The target was a helix-turn-helix protein from Acidaminococcaceae.

Target sequence: MDILEKECRRIGLNIMFRRKELQMTQETLASLSGVSRSRISDIERGREVFKISSLMLIAEALQIDYRELLK

Starting antibody Fv, with its heavy (HC) and light (LC) chains each numbered sequentially: VH: QVQLVETGGGLVQPGGSLRLSCEASEITLNSYFMTWVRQAPGKGLEWVSLIYPSGNTRLSDSLKGRFTVSRDNSKNTMNLEMNSLRAGDTAVYYCARLSVKKGGSFDVWGQGTTVTVSS VL: AIQLTQSPSSLSASVGDRVTITCQATHDIRSSLNWYQQKPGKAPKLLIYDASNLQTGVPSRFSGSGFGTTFTFTISSLQPEDIATYFCHQMENRTWIFGPGTKVEIK

Computed backbone of the complex, before any changes:
């Protein structure tokens, strides 16, 4: 697994765990972030390379600093 | 029991300004998405603005440039600053809490404060 | 942009009647629709979220259903205290949209 796949998968899991911690659906995250539900699903599964702007919008909706999602 | 109380409504002339405040009890506002919603006499509900827990804000497109939403964490208040007021801004203004676990619904509402724009 | 319509705009019914209100969205919003009650002179109150979930403390005579573009709100047995305007509500792309409302009265 290359570095890009490994990092996208890790970040995707951090997003999913935070969303579930807040008891938020993917539909609600999509609506609050402005990122489509299908892209949210792909990002969480580590199946999409995404822009940092998308990560920042997602993090804001998840009530967390986007840098925490990178850890 | 969570309560939201709006203040600052009143009578203002066209072109004037007002500042509304929403004070919360039993919750810390900076942990929630908070919103302003207005209702003109005899009309439906219209979303005005949102403030994120981060402090970032969004306003309805039709109100950008005239209204500003802000939060004072030390007073646990959310504010709506309204400028260049028009007759069409006459409404009851409600603050409300958004629930992320209830589909982005507004699960707590204040009783509202009335703004009247009249010459 | 998403728009919500409601039908009927108003209705009159007798105590004990079943009341049904419809909300239509211009695009598929899956289950992301909420319902509010606003009694005269009062703030709105959340009744139903995510199309069909009853908010805590709301009587079981209230229910909601639907998916996609068409949603229904039902009062199984209308009570005098249910005189109100009922609004559907939806969140899309960081904006919040309400239906125009349905006024419910007692005959």
């Amino acid at each position: 697994m290359d570095i890009l796949e490994k990092e996208c998968r890790r970040i995707g899991l951090n997003i999913m765990f935070r969303r579930k911690e807040l008891q938020m659906t993917q539909e609600t995250l999509a609506s609050l972030s402005g990122v489509s539900r299908s892209r949210i699903s792909d990002i969480e599964r580590g199946r999409e390379v995404f822009k940092i702007s998308s990560l920042m919008l997602i993090a804001e909706a998840l009530q967390i600093d986007y840098r925490e999602l990178l850890k | 029991q969570v309560q939201l109380v709006e203040t600052g409504g009143g009578l203002v002339q066209p072109g004037g300004s007002l500042r509304l405040s929403c004070e919360a009890s039993e919750i810390t506002l900076n942990s929630y998405f908070m919103t302003w919603v207005r209702q003109a006499p005899g009309k439906g509900l219209e979303w005005v603005s949102l403030i994120y827990p981060s402090g970032n804000t969004r306003l309805s497109d039709s109100l950008k440039g005239r209204f500003t939403v802000s939060r004072d964490n030390s007073k646990n208040t959310m504010n709506l600053e309204m400028n260049s007021l028009r007759a069409g801004d006459t409404a009851v203004y409600y603050c409300a809490r958004l629930s992320v676990k209830k589909g982005g619904s507004f699960d707590v509402w204040g009783q509202g404060t009335t703004v009247t724009v009249s010459s | 942009a998403i728009q919500l319509t409601q039908s009927p705009s108003s209705l009159s019914a007798s105590v004990g009647d079943r009341v049904t209100i419809t909300c239509q969205a211009t695009h598929d919003i899956r289950s992301s629709l909420n319902w509010y009650q606003q009694k005269p002179g009062k703030a709105p109150k959340l009744l139903i979220y995510d199309a069909s979930n009853l908010q805590t403390g709301v009587p079981s005579r209230f229910s909601g259903s639907g998916f996609g573009t068409t949603f229904t709100f039902t009062i199984s047995s209308l009570q005098p205290e249910d005189i109100a305007t009922y609004f559907c509500h939806q969140m899309e792309n960081r904006t919040w949209i309400f239906g125009p409302g349905t006024k419910v009265e007692i005959k």

All structures were predicted, and all outcomes came from comparing modelled interfaces rather than from measurement.

The first step changed S to R at HC position 54 and M to L at LC position 91. The serine had hydrogen-bonded to target E60, and the methionine had rested against target T28, S31 and L32. The result was a predicted gain, and both edits entered the working design. The arginine reached target Q63, I64 and D65, forming a salt bridge with D65, while the leucine kept the S31 and L32 contacts. The new charge pair may have outweighed the loss of a hydrogen bond from HC Y52 to the target backbone.

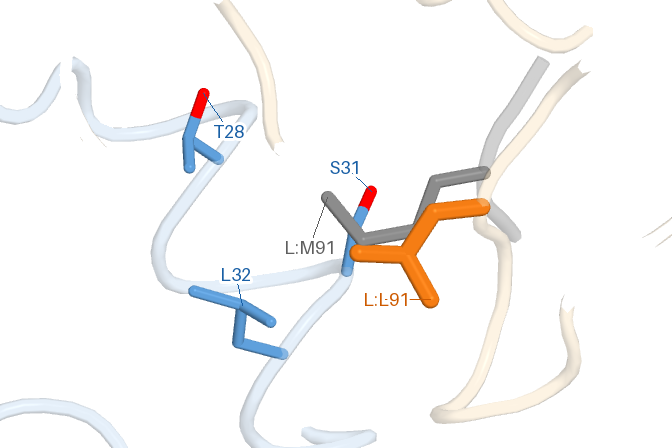
M to L at LC position 91, with the old side chain gray, the new one orange, and target T28, S31 and L32 blue. Each close-up shows one of several predicted models, with close polar atoms joined by dashes; some don't hold up in repeat predictions, and the text doesn't count them.

Next came G to T at HC position 104, which had grazed target T28, and W to Y at LC position 96, which had lain against target L32. The modelled interaction weakened, and the pair was dropped. Threonine met T28 and L32, whereas tyrosine largely withdrew from L32. The loop may have needed glycine's flexibility.

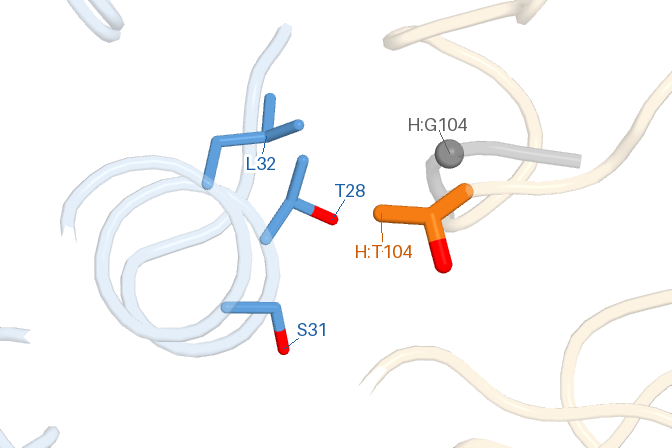
G to T at HC position 104, near target T28, S31 and L32.

The third step combined R to S at HC position 54 with three LC edits: R to Y at 30, S to Y at 32 and L to S at 91. On the target, the arginines had paired with D65 and E27 respectively, the serine had brushed E27, and the leucine had covered S31 and L32. A large predicted loss ruled the set out. No reliable binding arrangement emerged, plausibly because salt bridges and nonpolar packing were removed together.

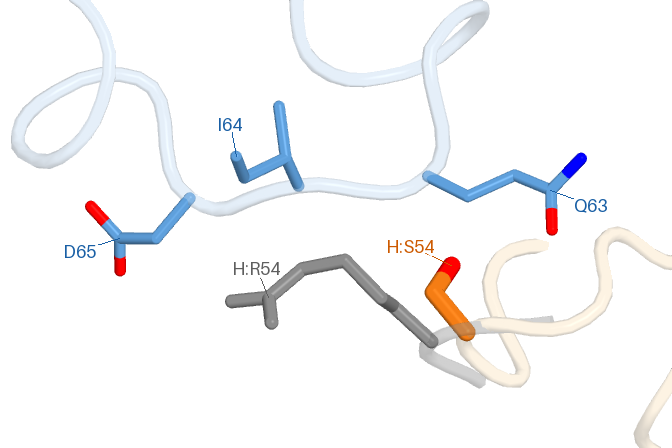
R to S at HC position 54, near target Q63, I64 and D65.

F to Y at HC position 33 was then paired with R to F at LC position 30. Phenylalanine had contacted target L32, A61 and Q63, and arginine had bridged to target E27 beside the like-charged R37. These edits were expected to hurt and were discarded. Tyrosine hydrogen-bonded to the A61 backbone, and the new phenylalanine touched E27 and R37, but this apparently did not repay the lost A61 packing and salt bridge.

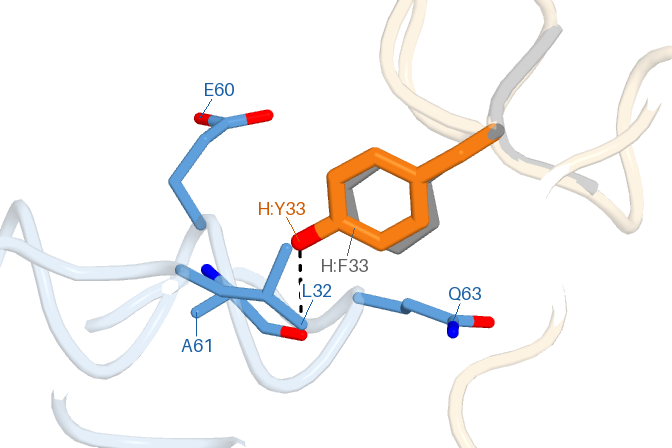
F to Y at HC position 33, near target L32, E60, A61 and Q63.

The fifth step made four HC edits: F to Y at 33, Y to K at 52, P to L at 53 and G to N at 104. Together, the first three sites had touched target L32, E60, A61 and Q63, while the glycine skirted target T28. By the model, this variant was far less likely to bind, and it was abandoned. Its placement was too uncertain to blame any one contact.

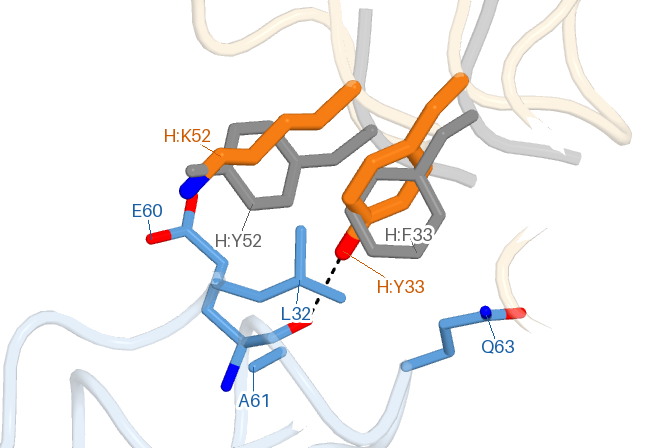
F to Y at HC position 33 and Y to K at 52, near target L32, E60, A61 and Q63.

On the LC, R to G at position 30 and L to A at position 91 replaced the partner of target E27 and the side chain lying on target S31 and L32. The outcome was a predicted loss, so the working design stood. Glycine made no lasting contact, and alanine kept only the backbone hydrogen bond to S31, suggesting that these residues were too short.

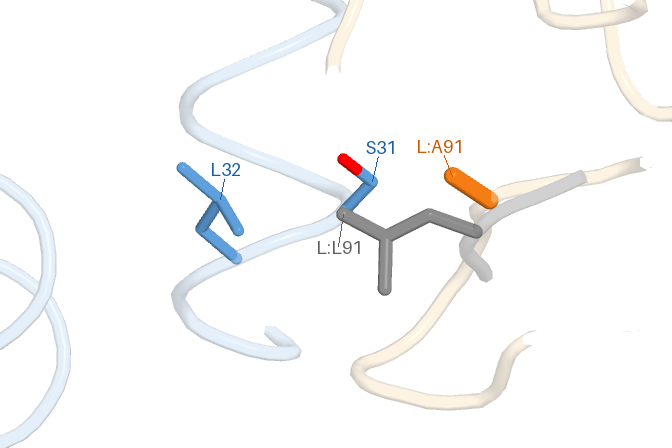
L to A at LC position 91, near target S31 and L32.

The seventh step changed L to N at HC position 98 and V to T at HC position 100, which had leaned on target L32 and M24 respectively. The modelled interaction became much weaker, and neither edit was kept. Asparagine lost hold of the target, although threonine touched both M24 and L32. Polar groups probably suited this greasy patch poorly, since burying them costs their hydrogen bonds to water.

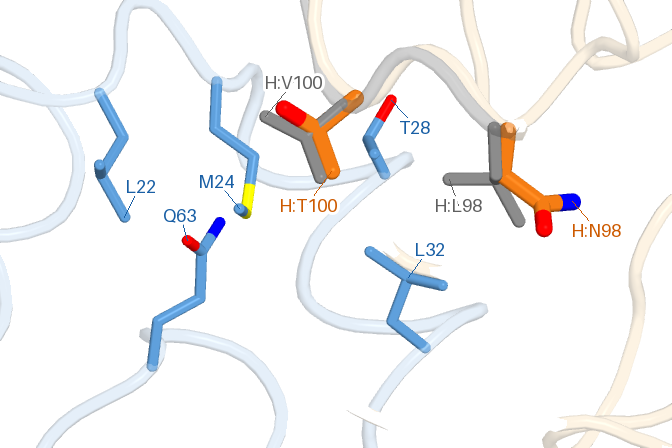
L to N at HC position 98 and V to T at 100, near target M24, T28 and L32.

P to W at HC position 53, beside target Q63, followed with V to L at HC position 100, beside target M24. This pair was expected to hurt considerably and was set aside. Tryptophan reached target L22 and hydrogen-bonded to Q63, while leucine stayed on M24. However, HC R54 lost target D65 and HC F33 lost target A61, so the added bulk may have displaced useful neighbors.

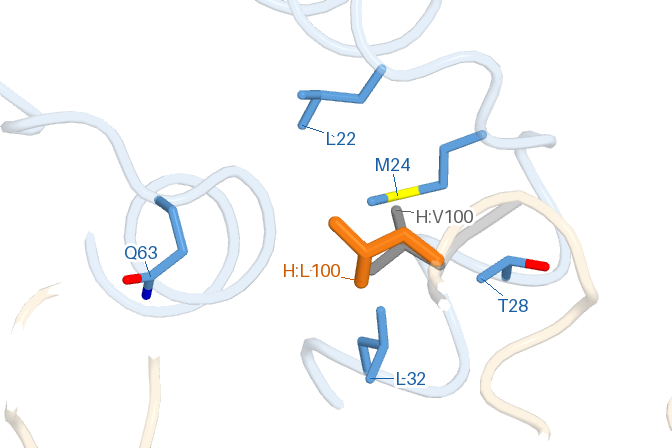
V to L at HC position 100, near target L22, M24 and L32.

The ninth step introduced L to I at HC position 29, S to K at HC position 31, T to R at LC position 95 and W to D at LC position 96. Only the tryptophan, on target L32, had made substantial contact; the serine had just reached target Q63. The model judged binding more likely, and all four edits were carried forward. None of the new residues engaged the target firmly, but HC Y52 regained its hydrogen bond to the L32 backbone. The benefit may therefore have been indirect.

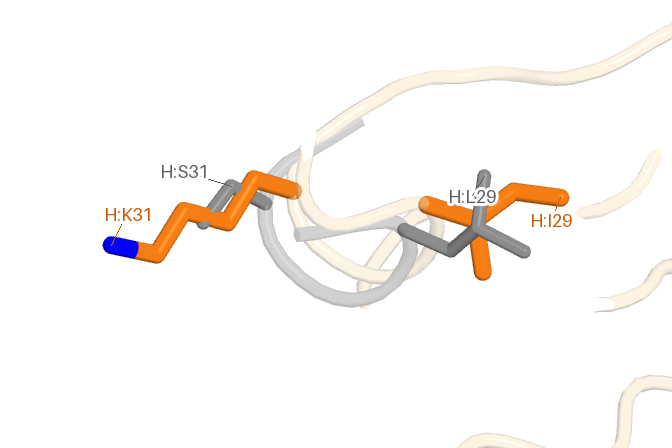
S to K at HC position 31 and L to I at 29, with no target residue close enough to draw.

The following step joined F to Y at HC position 33 and V to L at HC position 100 with L to R at LC position 91 and E to M at LC position 92. The old residues had collectively touched target M24, S31, L32, A61 and Q63, the glutamate only faintly. The predicted loss was large, and the set was rejected. No dependable structure was obtained, though a charge beside nonpolar L32 could have contributed.

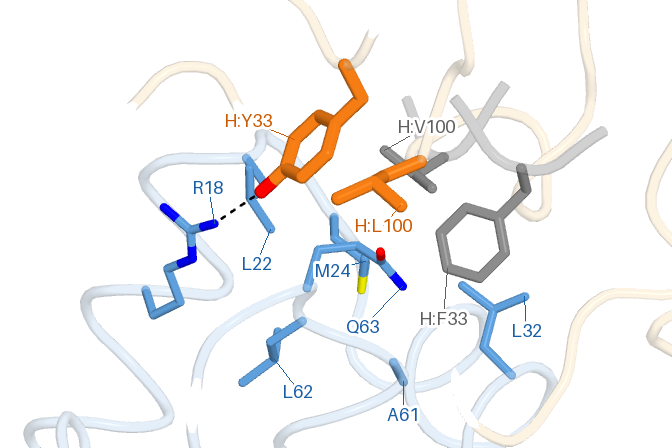
V to L at HC position 100 and F to Y at 33, near target M24, L32, A61 and Q63.

The eleventh step made the HC edits P to L at 53 and G to S at 104, and the LC edits R to N at 30 and L to V at 91. These sites had faced, in order, target Q63, T28 (loosely), E27 with R37, and S31 with L32. Binding became far less likely by the model, and nothing was retained. New hydrogen bonds formed to Q63 and T28, but the E27 salt bridge vanished, valine missed L32, and HC R54 lost several contacts. Those losses presumably dominated.

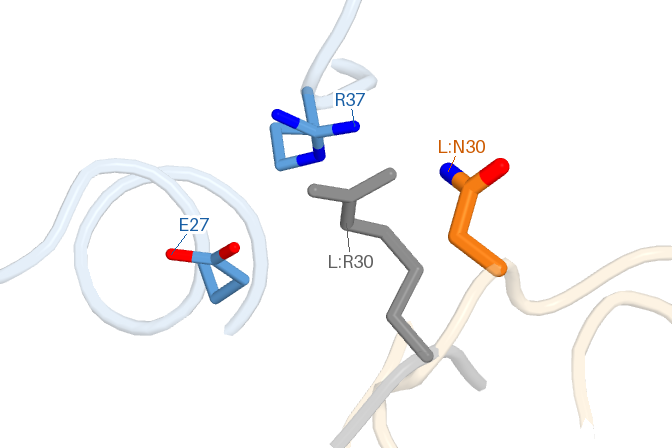
R to N at LC position 30, near target E27 and R37.

R to G at HC position 54 then accompanied L to M at HC position 98. The arginine by now bridged to both target E60 and D65, and the leucine sat on target L32. The modelled interaction grew weaker, leaving the working design unchanged. Methionine preserved the L32 contact while glycine held nothing, making the missing arginine the likelier cause.

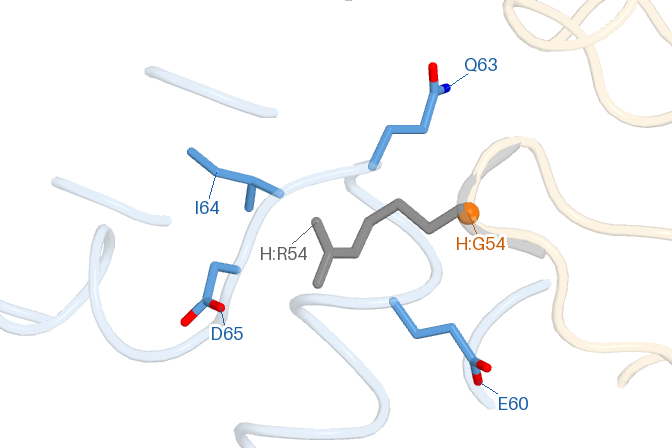
R to G at HC position 54, near target E60, Q63, I64 and D65.

The thirteenth step changed R to H at HC position 58 and F to L at HC position 106, neither of which had consistently touched the target. The edits were expected to help and joined the working design. Their new side chains also made no stable contact, so the contacts did not explain the gain.

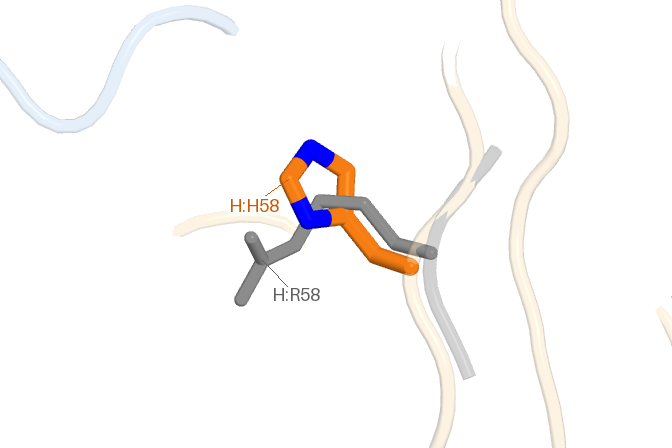
R to H at HC position 58, with no target residue close enough to draw.

Y to F at HC position 52 was tried with E to T at LC position 92. Tyrosine had lain on target E60 and bonded to the target L32 backbone, while glutamate had skimmed target S31. Predicted binding was essentially unchanged, and the edits were not adopted. Phenylalanine contacted target E60 and A61, and LC R94 gained a hydrogen bond to the target S33 backbone, perhaps offsetting the missing hydroxyl.

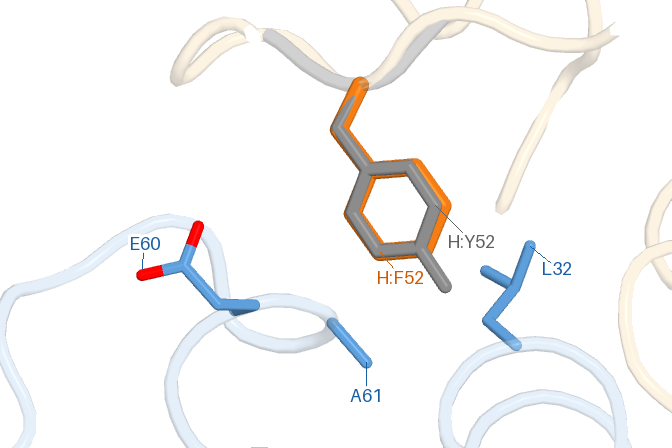
Y to F at HC position 52, near target L32, E60 and A61.

The fifteenth step combined Y to S at HC position 52, G to T at HC position 103, G to V at HC position 104 and R to S at LC position 94. On the target, tyrosine had engaged L32 and E60, both glycines had grazed T28, and arginine had run along S31, L32 and S33. A large predicted loss followed, and the set was discarded. The HC serine hydrogen-bonded to E60, the LC serine bonded to the target backbone, and valine took up contact with L32 as HC L98 lost it. Small polar residues apparently could not replace the larger ones' packing, although the glycine edits may also have distorted their loop.

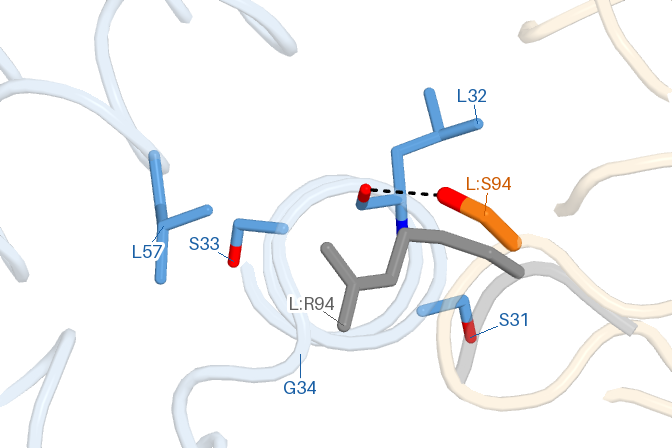
R to S at LC position 94, near target S31, L32, S33 and G34.

The best design overall came from step thirteen, included the edits of steps one and nine, and was predicted to be far more likely to bind than the start.

Final design: VH: QVQLVETGGGLVQPGGSLRLSCEASEITINKYFMTWVRQAPGKGLEWVSLIYPRGNTHLSDSLKGRFTVSRDNSKNTMNLEMNSLRAGDTAVYYCARLSVKKGGSLDVWGQGTTVTVSS VL: AIQLTQSPSSLSASVGDRVTITCQATHDIRSSLNWYQQKPGKAPKLLIYDASNLQTGVPSRFSGSGFGTTFTFTISSLQPEDIATYFCHQLENRRDIFGPGTKVEIK

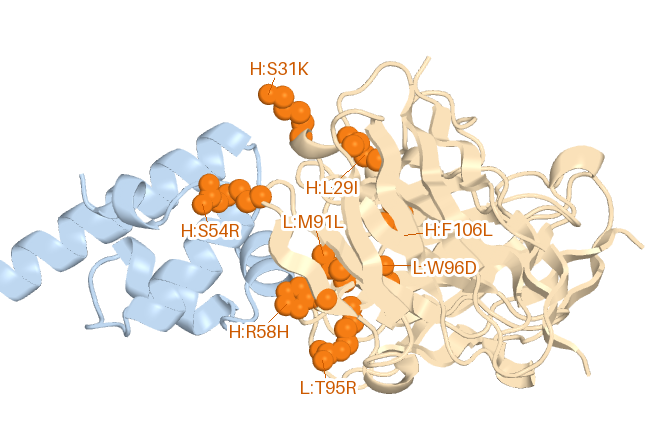
The final complex, with the target pale blue, the binder pale orange and side chains that differ from the start as orange spheres.

For this target, the predictions favored nonpolar cover over L32 and M24, supplied by HC F33, HC L98, HC V100 and LC L91. Around that patch they favored long, positive side chains: HC R54 against target E60 and D65, LC R30 against target E27, and LC R94 along target S31 to S33. HC position 52 appeared to accept either tyrosine or phenylalanine, while the best design kept proline at HC position 53 and glycine at HC position 104. Because edits always came in groups, these preferences remained inferences. The predictions argued against adding polarity over the nonpolar patch, enlarging the compact loop residues or removing the contacting arginines, even when new hydrogen bonds appeared in exchange.